The target is the Phasin protein from Desulfobotulus.

Target sequence: MEPKIIAKQILDFQKTLLNNFYTTHAAVQDQGEKITRQILDPLPQVPQQTKDLVHNWITTVRQGQEKVKKFQDESLNRMERFIQETPQN

Starting binder sequence: DDDDDDDDDLILLLILSILLFFVSVVVQRVVPYTNRAIFGIIAKFIKNGESPEELERELRRVRKFTKKIKKKVIDALKAIQKELEEIEKRRS

Backbone model:
């Protein structure tokens, strides 16, 4: 049994899942931005400050997603290096 | 003996990676939920003719919830990185 090889395989699988999750979520967020611009912004019954708040919300979430992605990528890279540097017989 | 210590550190490291994954799942679930809540609140305002003050109050609650979750997620990520640092220190 090769614990180092198994750990590397599990970590690679997790990297793939996280990447797919991020890509899917970014697409959902892009759709929300389009709906806001094309449907919400033209509605005269919605106060302008509410439209501004929604735009700010979209930007804040996107920036938060990017920050979380950076934390995850950094942590995964350190975990990968630790595994690669583990002595193996 | 030394191999057993390395195996234990690998297992702990895999547990941290699983925790990192679960934190990521929580983050990725919160955004669609809050999107539905925000647009639902706005739709209700348009349909029912609620006051602008009530609209703002409801939207502020969603914003506060999201900020709270975001802080907890970032704190959890930092805690995971701190535990990873401790594992790395044991090797040297």
């Amino acid at each position: 049994m090769e614990p180092k090889i198994i750990a590397k395989q599990i970590l690679d699988f997790q990297k793939t899942l996280l990447n797919n999750f991020y890509t899917t979520h970014a697409a959902v967020q892009d759709q929300g931005e389009k709906i806001t611009r094309q449907i919400l912004d033209p509605l005269p019954q919605v106060p302008q400050q509410t439209k501004d708040l929604v735009h700010n919300w979209i930007t804040t979430v996107r920036q938060g997603q990017e920050k979380v992605k950076k934390f995850q990528d950094e942590s995964l890279n350190r975990m990968e290096r630790f595994i690669q540097e583990t002595p193996q017989n | 003996d030394d191999d057993d210590d390395d195996d234990d550190d690998l297992i702990l490291l895999l547990i941290l990676s699983i925790l990192l994954f679960f934190v990521s799942v929580v983050v990725q679930r919160v955004v669609p939920y809050t999107n539905r809540a925000i647009f639902g609140i706005i739709a209700k305002f348009i349909k029912n003719g609620e006051s602008p003050e009530e609209l703002e109050r409801e939207l502020r609650r969603v914003r506060k919830f999201t900020k709270k979750i975001k802080k907890k997620v970032i704190d959890a990520l930092k805690a995971i990185q701190k535990e990873l640092e401790e594992i790395e220190k044991r090797r040297s």

Every structure and effect described here comes from comparing computer predictions of the interface, and none has been measured.

Does I to A at position 42 of the binder make a stronger or weaker design than the starting one? Weaker, the prediction says. I42, in the binder's first helix, rests against the target's L40 and T50, whereas alanine only grazes L40. Nearby contacts shift as well, but the likely problem is that a methyl group cannot fill the space the larger hydrophobic side chain occupies.

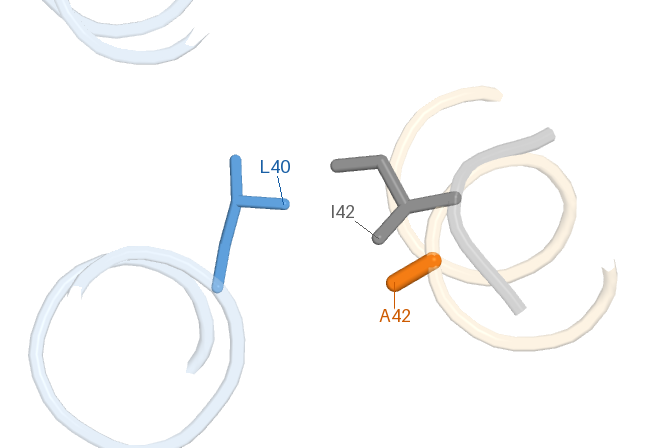
I to A at position 42 beside the target's L40, with the old binder laid onto the new pose, the old side chain gray, the new one orange and target residues blue. Dashes in these pictures mark polar contacts in a single prediction; the text follows the consensus of the predictions, so the two can differ.

Would I regret ordering D to Y at position 6, T to I at position 34 and F to Q at position 45? Probably, as predicted binding gets worse. The tyrosine adds a hydrogen bond to the target's T86, but the other new side chains lose their partners: position 34 leaves the target's W57, and position 45 leaves its P47. Those losses may outweigh the new bond, though the effects cannot be separated.

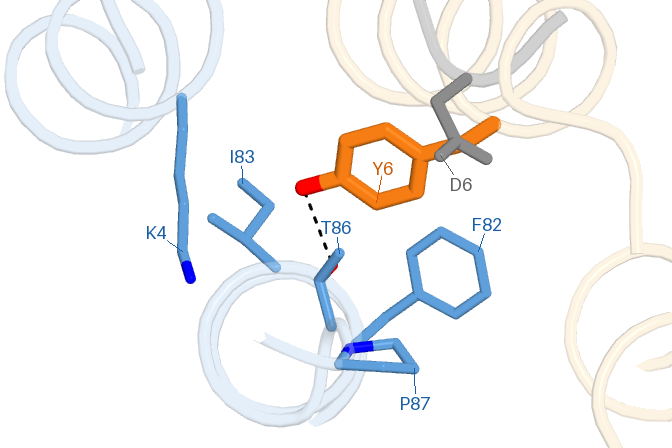
D to Y at position 6, with the target's F82, I83, T86 and P87.

Could Q to M at position 28, L to F at position 55 and E to M at position 85 cost the binder some of its grip? Yes, the modelled grip loosens. In the second helix, F55 reaches the target's V46 and M85 settles against its R78. M28 stays beside the target's F21 and H25, but cannot make glutamine's side-chain hydrogen bond to H25. That missing bond is one possible cause, as is the binder's I42 slipping off the target's T50.

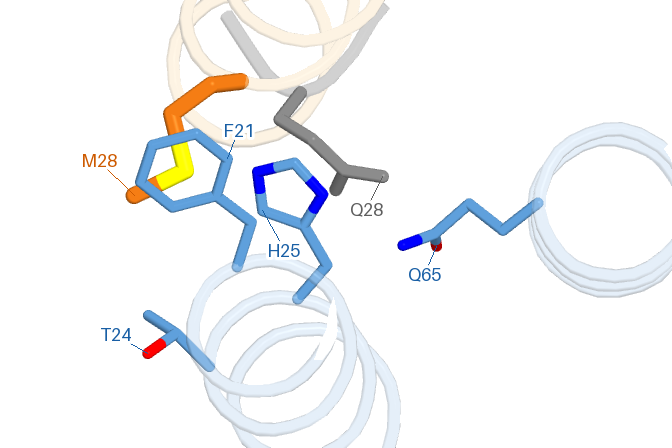
Q to M at position 28, with the target's F21, T24, H25 and Q65.

Is the design with L to N at position 10 a stronger or weaker binder? It is predicted to be weaker. Near the start of the first helix, leucine nestles among the target's P3, I83 and T86. Asparagine only brushes F82 and T86, and the binder's neighboring L13 and L14 lose contacts too. This largely greasy patch seems to need a hydrophobic anchor.

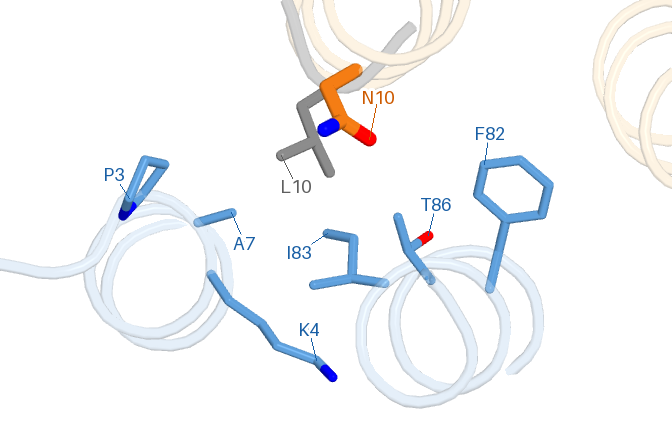
L to N at position 10, with the target's P3, F82, I83 and T86.

Would D to T at position 7, F to N at position 21 and E to H at position 56 be a regrettable order? No, predicted binding improves, and this design becomes the current lead. The binder's F21 lies against the target's L17 and L18. Asparagine keeps the L18 contact and adds hydrogen bonds to Q14 and the nearby target backbone. H56 meets the target's Q49 more fully than glutamate does and hydrogen-bonds to T50, while T7 lets go of P3. The new polar contacts plausibly help, but no single substitution can take the credit.

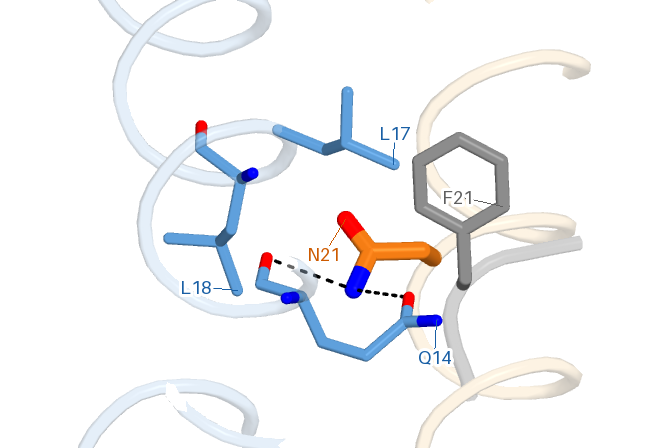
F to N at position 21, with the target's Q14, L17 and L18.

Might V to N at position 31, with E to Y at positions 85 and 88, loosen the binder's hold? Yes, by a large predicted margin, and the complex can no longer be modelled with confidence. In the current lead, V31 sits against the target's H25 and V61, and E88 forms a salt bridge with its R78. Giving up both hydrophobic contact and a charge pair could be costly, but there is no reliable structure to check that against.

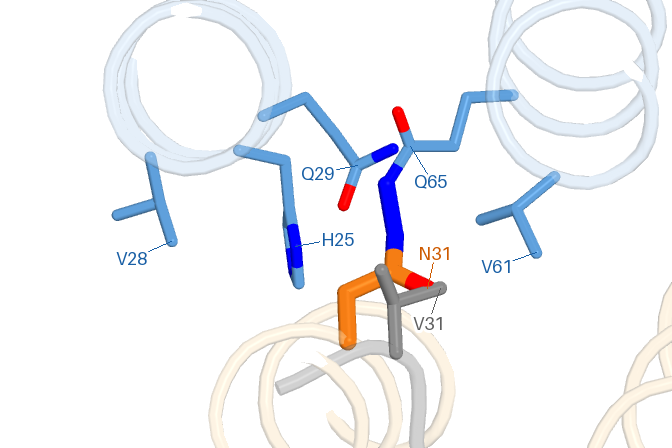
V to N at position 31, with the target's H25, V28, Q29 and V61.

Is V to F at position 27 stronger or weaker than the current lead? Stronger in the prediction, so it is carried forward. Valine, midway along the first helix, hardly reaches the target's H25 and Q65. The phenylalanine ring extends to G64, Q65 and V68. Glycine has no side chain, so G64 probably leaves a hollow on the target helix that a broad ring can cover.

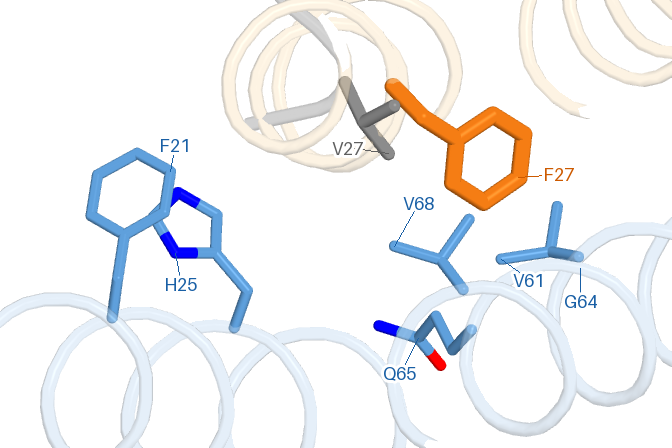
V to F at position 27, with the target's H25, G64, Q65 and V68.

Would I regret Q to N at position 28, T to A at position 66 and R to A at position 91? Very probably, since computed binding gets far worse. N28 keeps glutamine's neighbors, the target's F21 and H25. A66 still touches the target's W57 but loses threonine's hydrogen bond to it. A91, at the end of the second helix, gives up arginine's hydrogen bonds to T86 and the adjacent target backbone. The loss of polar contacts at these separate sites is a plausible explanation.

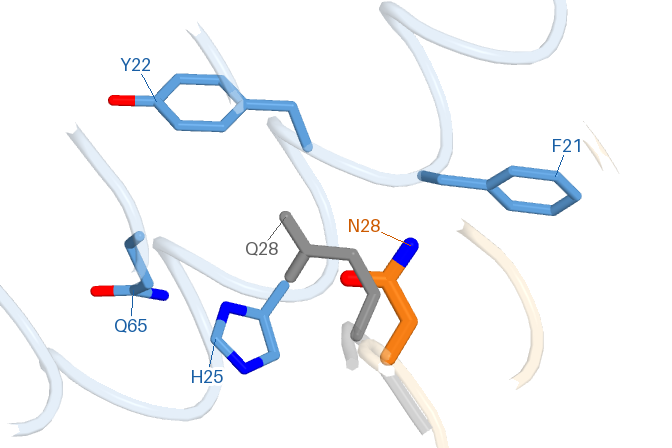
Q to N at position 28, with the target's F21, Y22, H25 and Q65.

Could D to S at position 9, Q to N at position 28 and V to F at position 31 cost some grip? Yes, the predicted grip loosens. S9 keeps its contact with the target's F82, and the shorter N28 falls away from its F21. F31 spreads across the target's H25, V28, Q29, W57 and V61, where valine in the current lead touches only Q29. Broader contact at one position does not guarantee a better design, and the cause here is unclear.

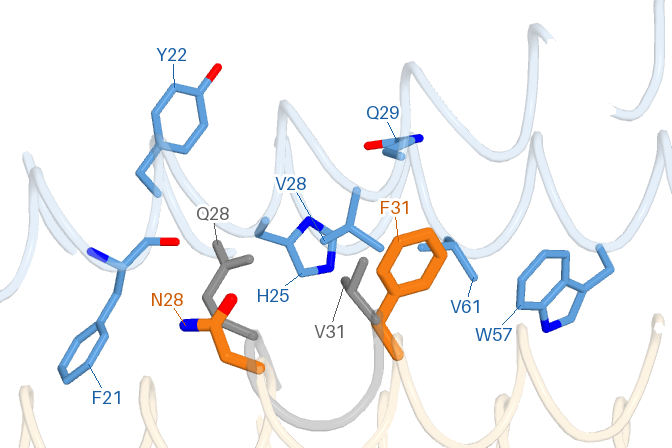
V to F at position 31 and Q to N at position 28, with the target's F21, H25, V28, Q29, W57 and V61.

Do L to I at position 14, T to V at position 66 and L to R at position 84 give a stronger or weaker binder? Far weaker by prediction, with no trustworthy placement on the target. In the current lead, L14 meets the target's A7 and I10, T66 bonds to its W57, and L84 lies against S75, R78 and M79. Valine lacks threonine's hydroxyl, and arginine would put a positive charge beside the target's R78. Either could hurt, but these are inferences from chemistry alone.

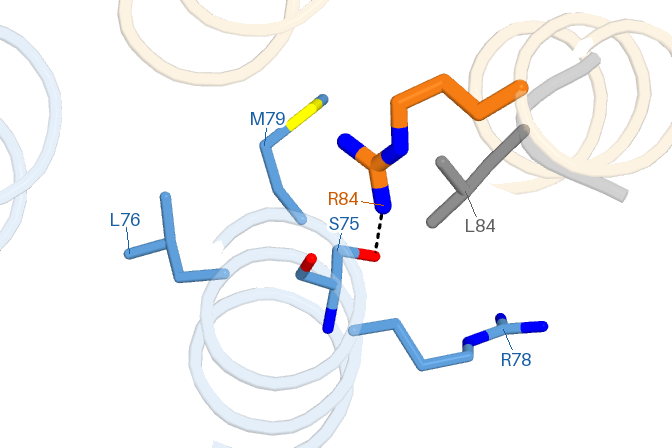
L to R at position 84, with the target's S75, L76, R78 and M79.

Is L to I at position 84, on its own, something I'd regret ordering? Probably, because modelled binding declines. Isoleucine retains the target's S75 and M79 but loses R78, and the binder's L16 also loses touch with M79. The two side chains are equal in size, so shape seems to matter: isoleucine branches closer to the backbone and may not fit this groove as leucine does.

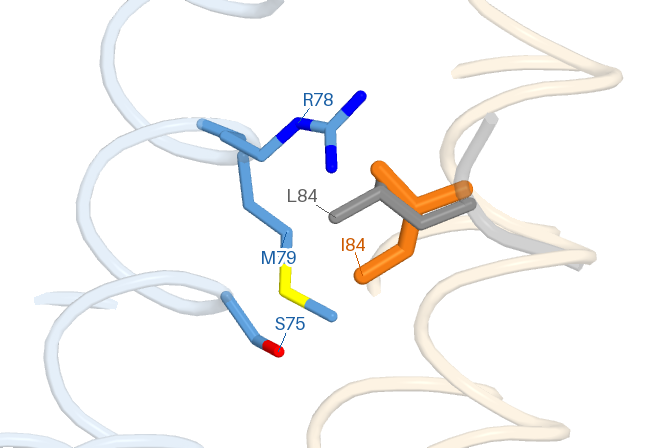
L to I at position 84, with the target's S75, R78 and M79.

Could T to N at position 66 alone weaken the grip? Yes, the predicted grip loosens greatly. Asparagine stays against the target's W57 without hydrogen-bonding to it, and the binder's F27 comes away from G64. Designs with alanine or valine here also fare far worse, though they carry other substitutions. Together they suggest that polarity is not enough, and that threonine's hydroxyl is particularly well placed for the tryptophan.

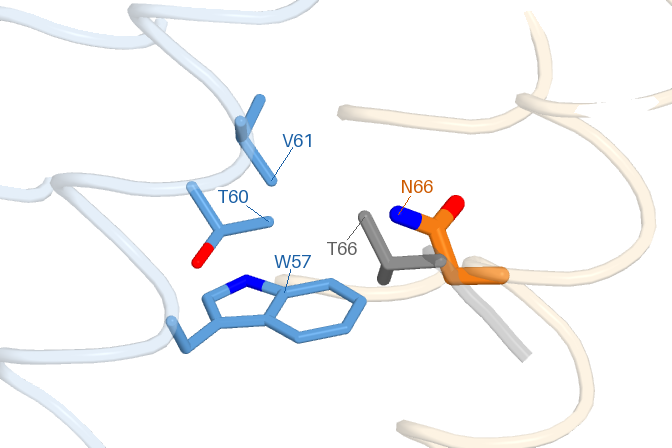
T to N at position 66, with the target's W57, T60 and V61.

Is the design with L to H at position 13, S to V at position 17 and I to T at position 18 stronger or weaker? It is computed to be stronger and takes over as the current lead. Position 13 trades the target's I83 for R78 while keeping M79 and F82. V17 gives up serine's hydrogen bond to the target's Q14 and sits against S75 and M79. T18 supplies a bond to Q14, which isoleucine only skims. The set may work by dividing the labor, with a nonpolar side chain facing methionine and a hydroxyl facing glutamine.

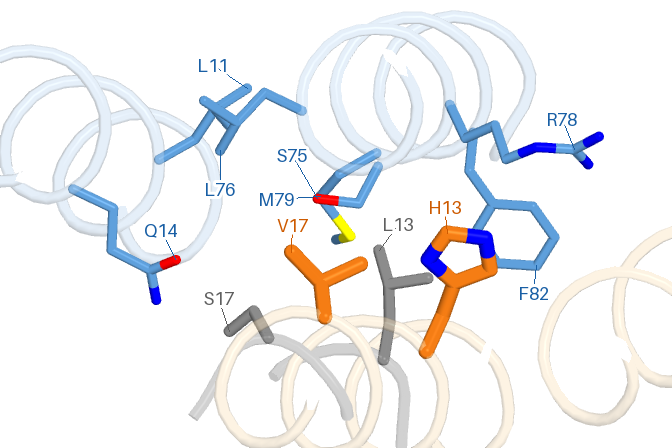
L to H at position 13 and S to V at position 17, with the target's Q14, S75, R78, M79 and F82.

Would I regret ordering L to K at position 14, R to Y at position 29 and L to V at position 77? Very likely, as predicted binding drops sharply. K14 keeps the target's M79 but loses I10, and the smaller V77 keeps F71 but loses V68. Y29, like arginine, touches the target's F21. Replacing one leucine with a charge and shortening another probably thins the hydrophobic contact on both binder helices.

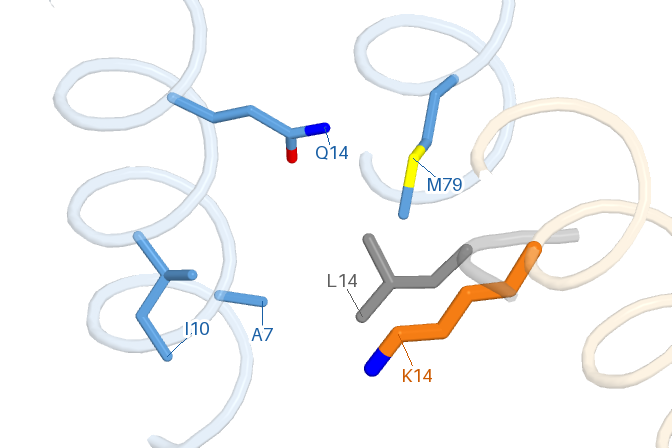
L to K at position 14, with the target's A7, I10, Q14 and M79.

Could R to Y at position 29, by itself, cost the binder any grip? No, the modelled grip stays about as before, and the current lead is kept. Arginine leans on the target's F21, while tyrosine makes only glancing contact with F21 and H25. This position appears to contribute little, which points to positions 14 and 77 as the likelier trouble in the previous design.

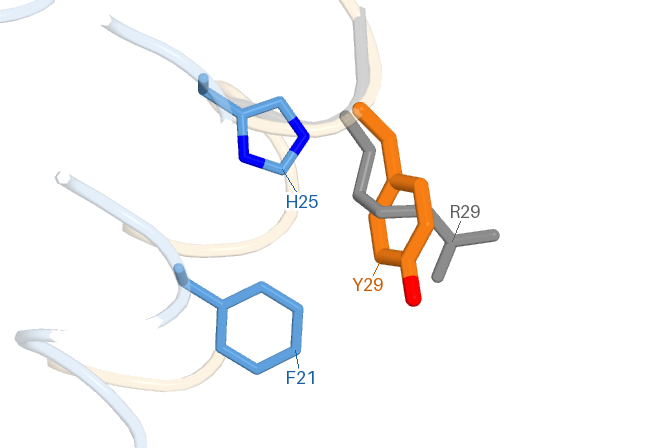
R to Y at position 29, with the target's F21 and H25.

Does I to K at position 46 make a stronger or weaker binder? Neither: it is predicted to be about on par, so isoleucine stays. At the end of the first helix, lysine keeps the contact with the target's L43 and adds I39. Its carbon chain can presumably stand in for isoleucine while the charged tip stays in water.

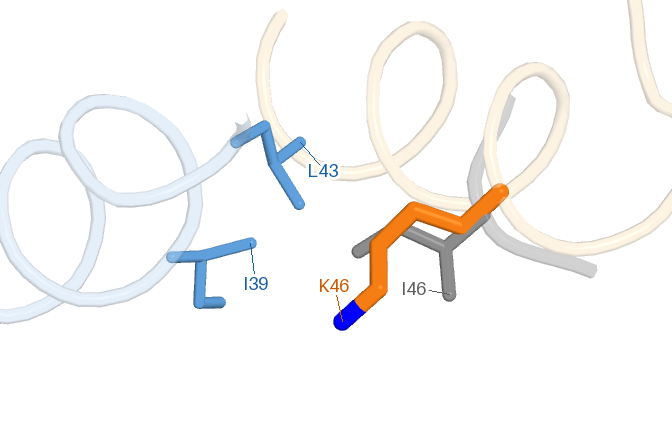
I to K at position 46, with the target's I39 and L43.

Would L to V at position 20, Q to N at position 28 and R to I at position 63 be an order to regret? Probably, since computed binding worsens. V20 trades the target's F71 for Q72, and N28 loses H25, including the backbone hydrogen bond. I63 retains the target's L53 and W57 but cannot form arginine's hydrogen bond to N56. Lost reach and lost bonds may both contribute.

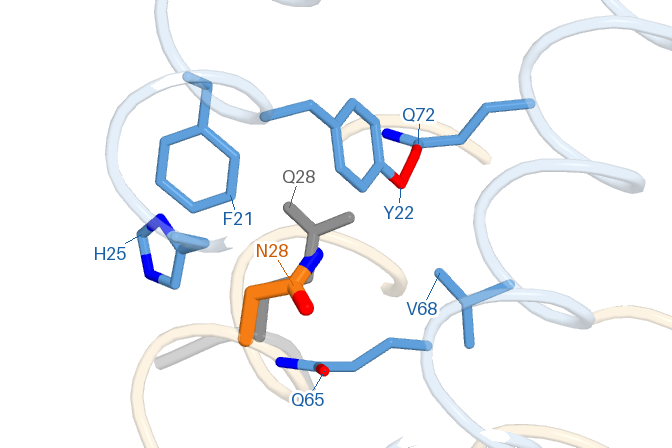
Q to N at position 28, with the target's F21, Y22, H25 and Q65.

Might H to M at position 13, R to H at position 29 and K to Y at position 70 loosen the hold? Yes, the predicted hold weakens. M13 touches the same target residues as histidine (R78, M79 and F82), Y70 stays by G64, and H29 drifts from F21 to the fringe of H25. The binder's R63 and K67 both lose some contact with the target's N56, which may matter, but the contacts do not single out a cause.

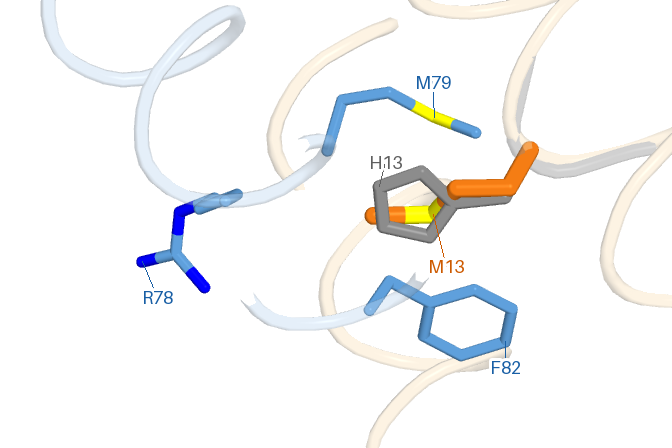
H to M at position 13, with the target's R78, M79 and F82.

The best design overall carries D to T at position 7, L to H at position 13, S to V at position 17, I to T at position 18, F to N at position 21, V to F at position 27 and E to H at position 56. Its interface is confidently modelled, and it is predicted to bind far better than the starting binder.

Final binder sequence: DDDDDDTDDLILHLILVTLLNFVSVVFQRVVPYTNRAIFGIIAKFIKNGESPEELHRELRRVRKFTKKIKKKVIDALKAIQKELEEIEKRRS

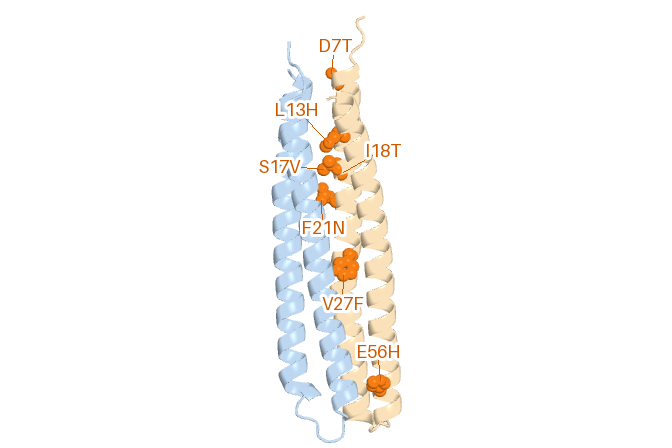
The whole final complex, with the target pale blue, the binder pale orange and the side chains that differ from the start shown as orange spheres.

For this target, the predictions favor two long helices with well-fitted hydrophobic anchors. The clearest cases, each tested alone, are the binder's L10 by the target's P3 and I83, I42 against L40, L84 beside M79, and the aromatic F27 over G64 and V68. Among polar side chains, the best supported is the binder's T66, hydrogen-bonded to the target's W57.

With less certainty, because they change only in groups, the predictions also favor the binder's H13, V17, T18 and N21 facing the target's Q14, S75 and M79 region, and H56 bonding to T50. They likewise support keeping the binder's L14, Q28, V31, R63, L77, E88 and R91. Positions 29 and 46 tolerate tyrosine and lysine, respectively. The moves to avoid are shrinking an anchor or making it polar, assuming isoleucine can replace leucine, and giving up the threonine at position 66.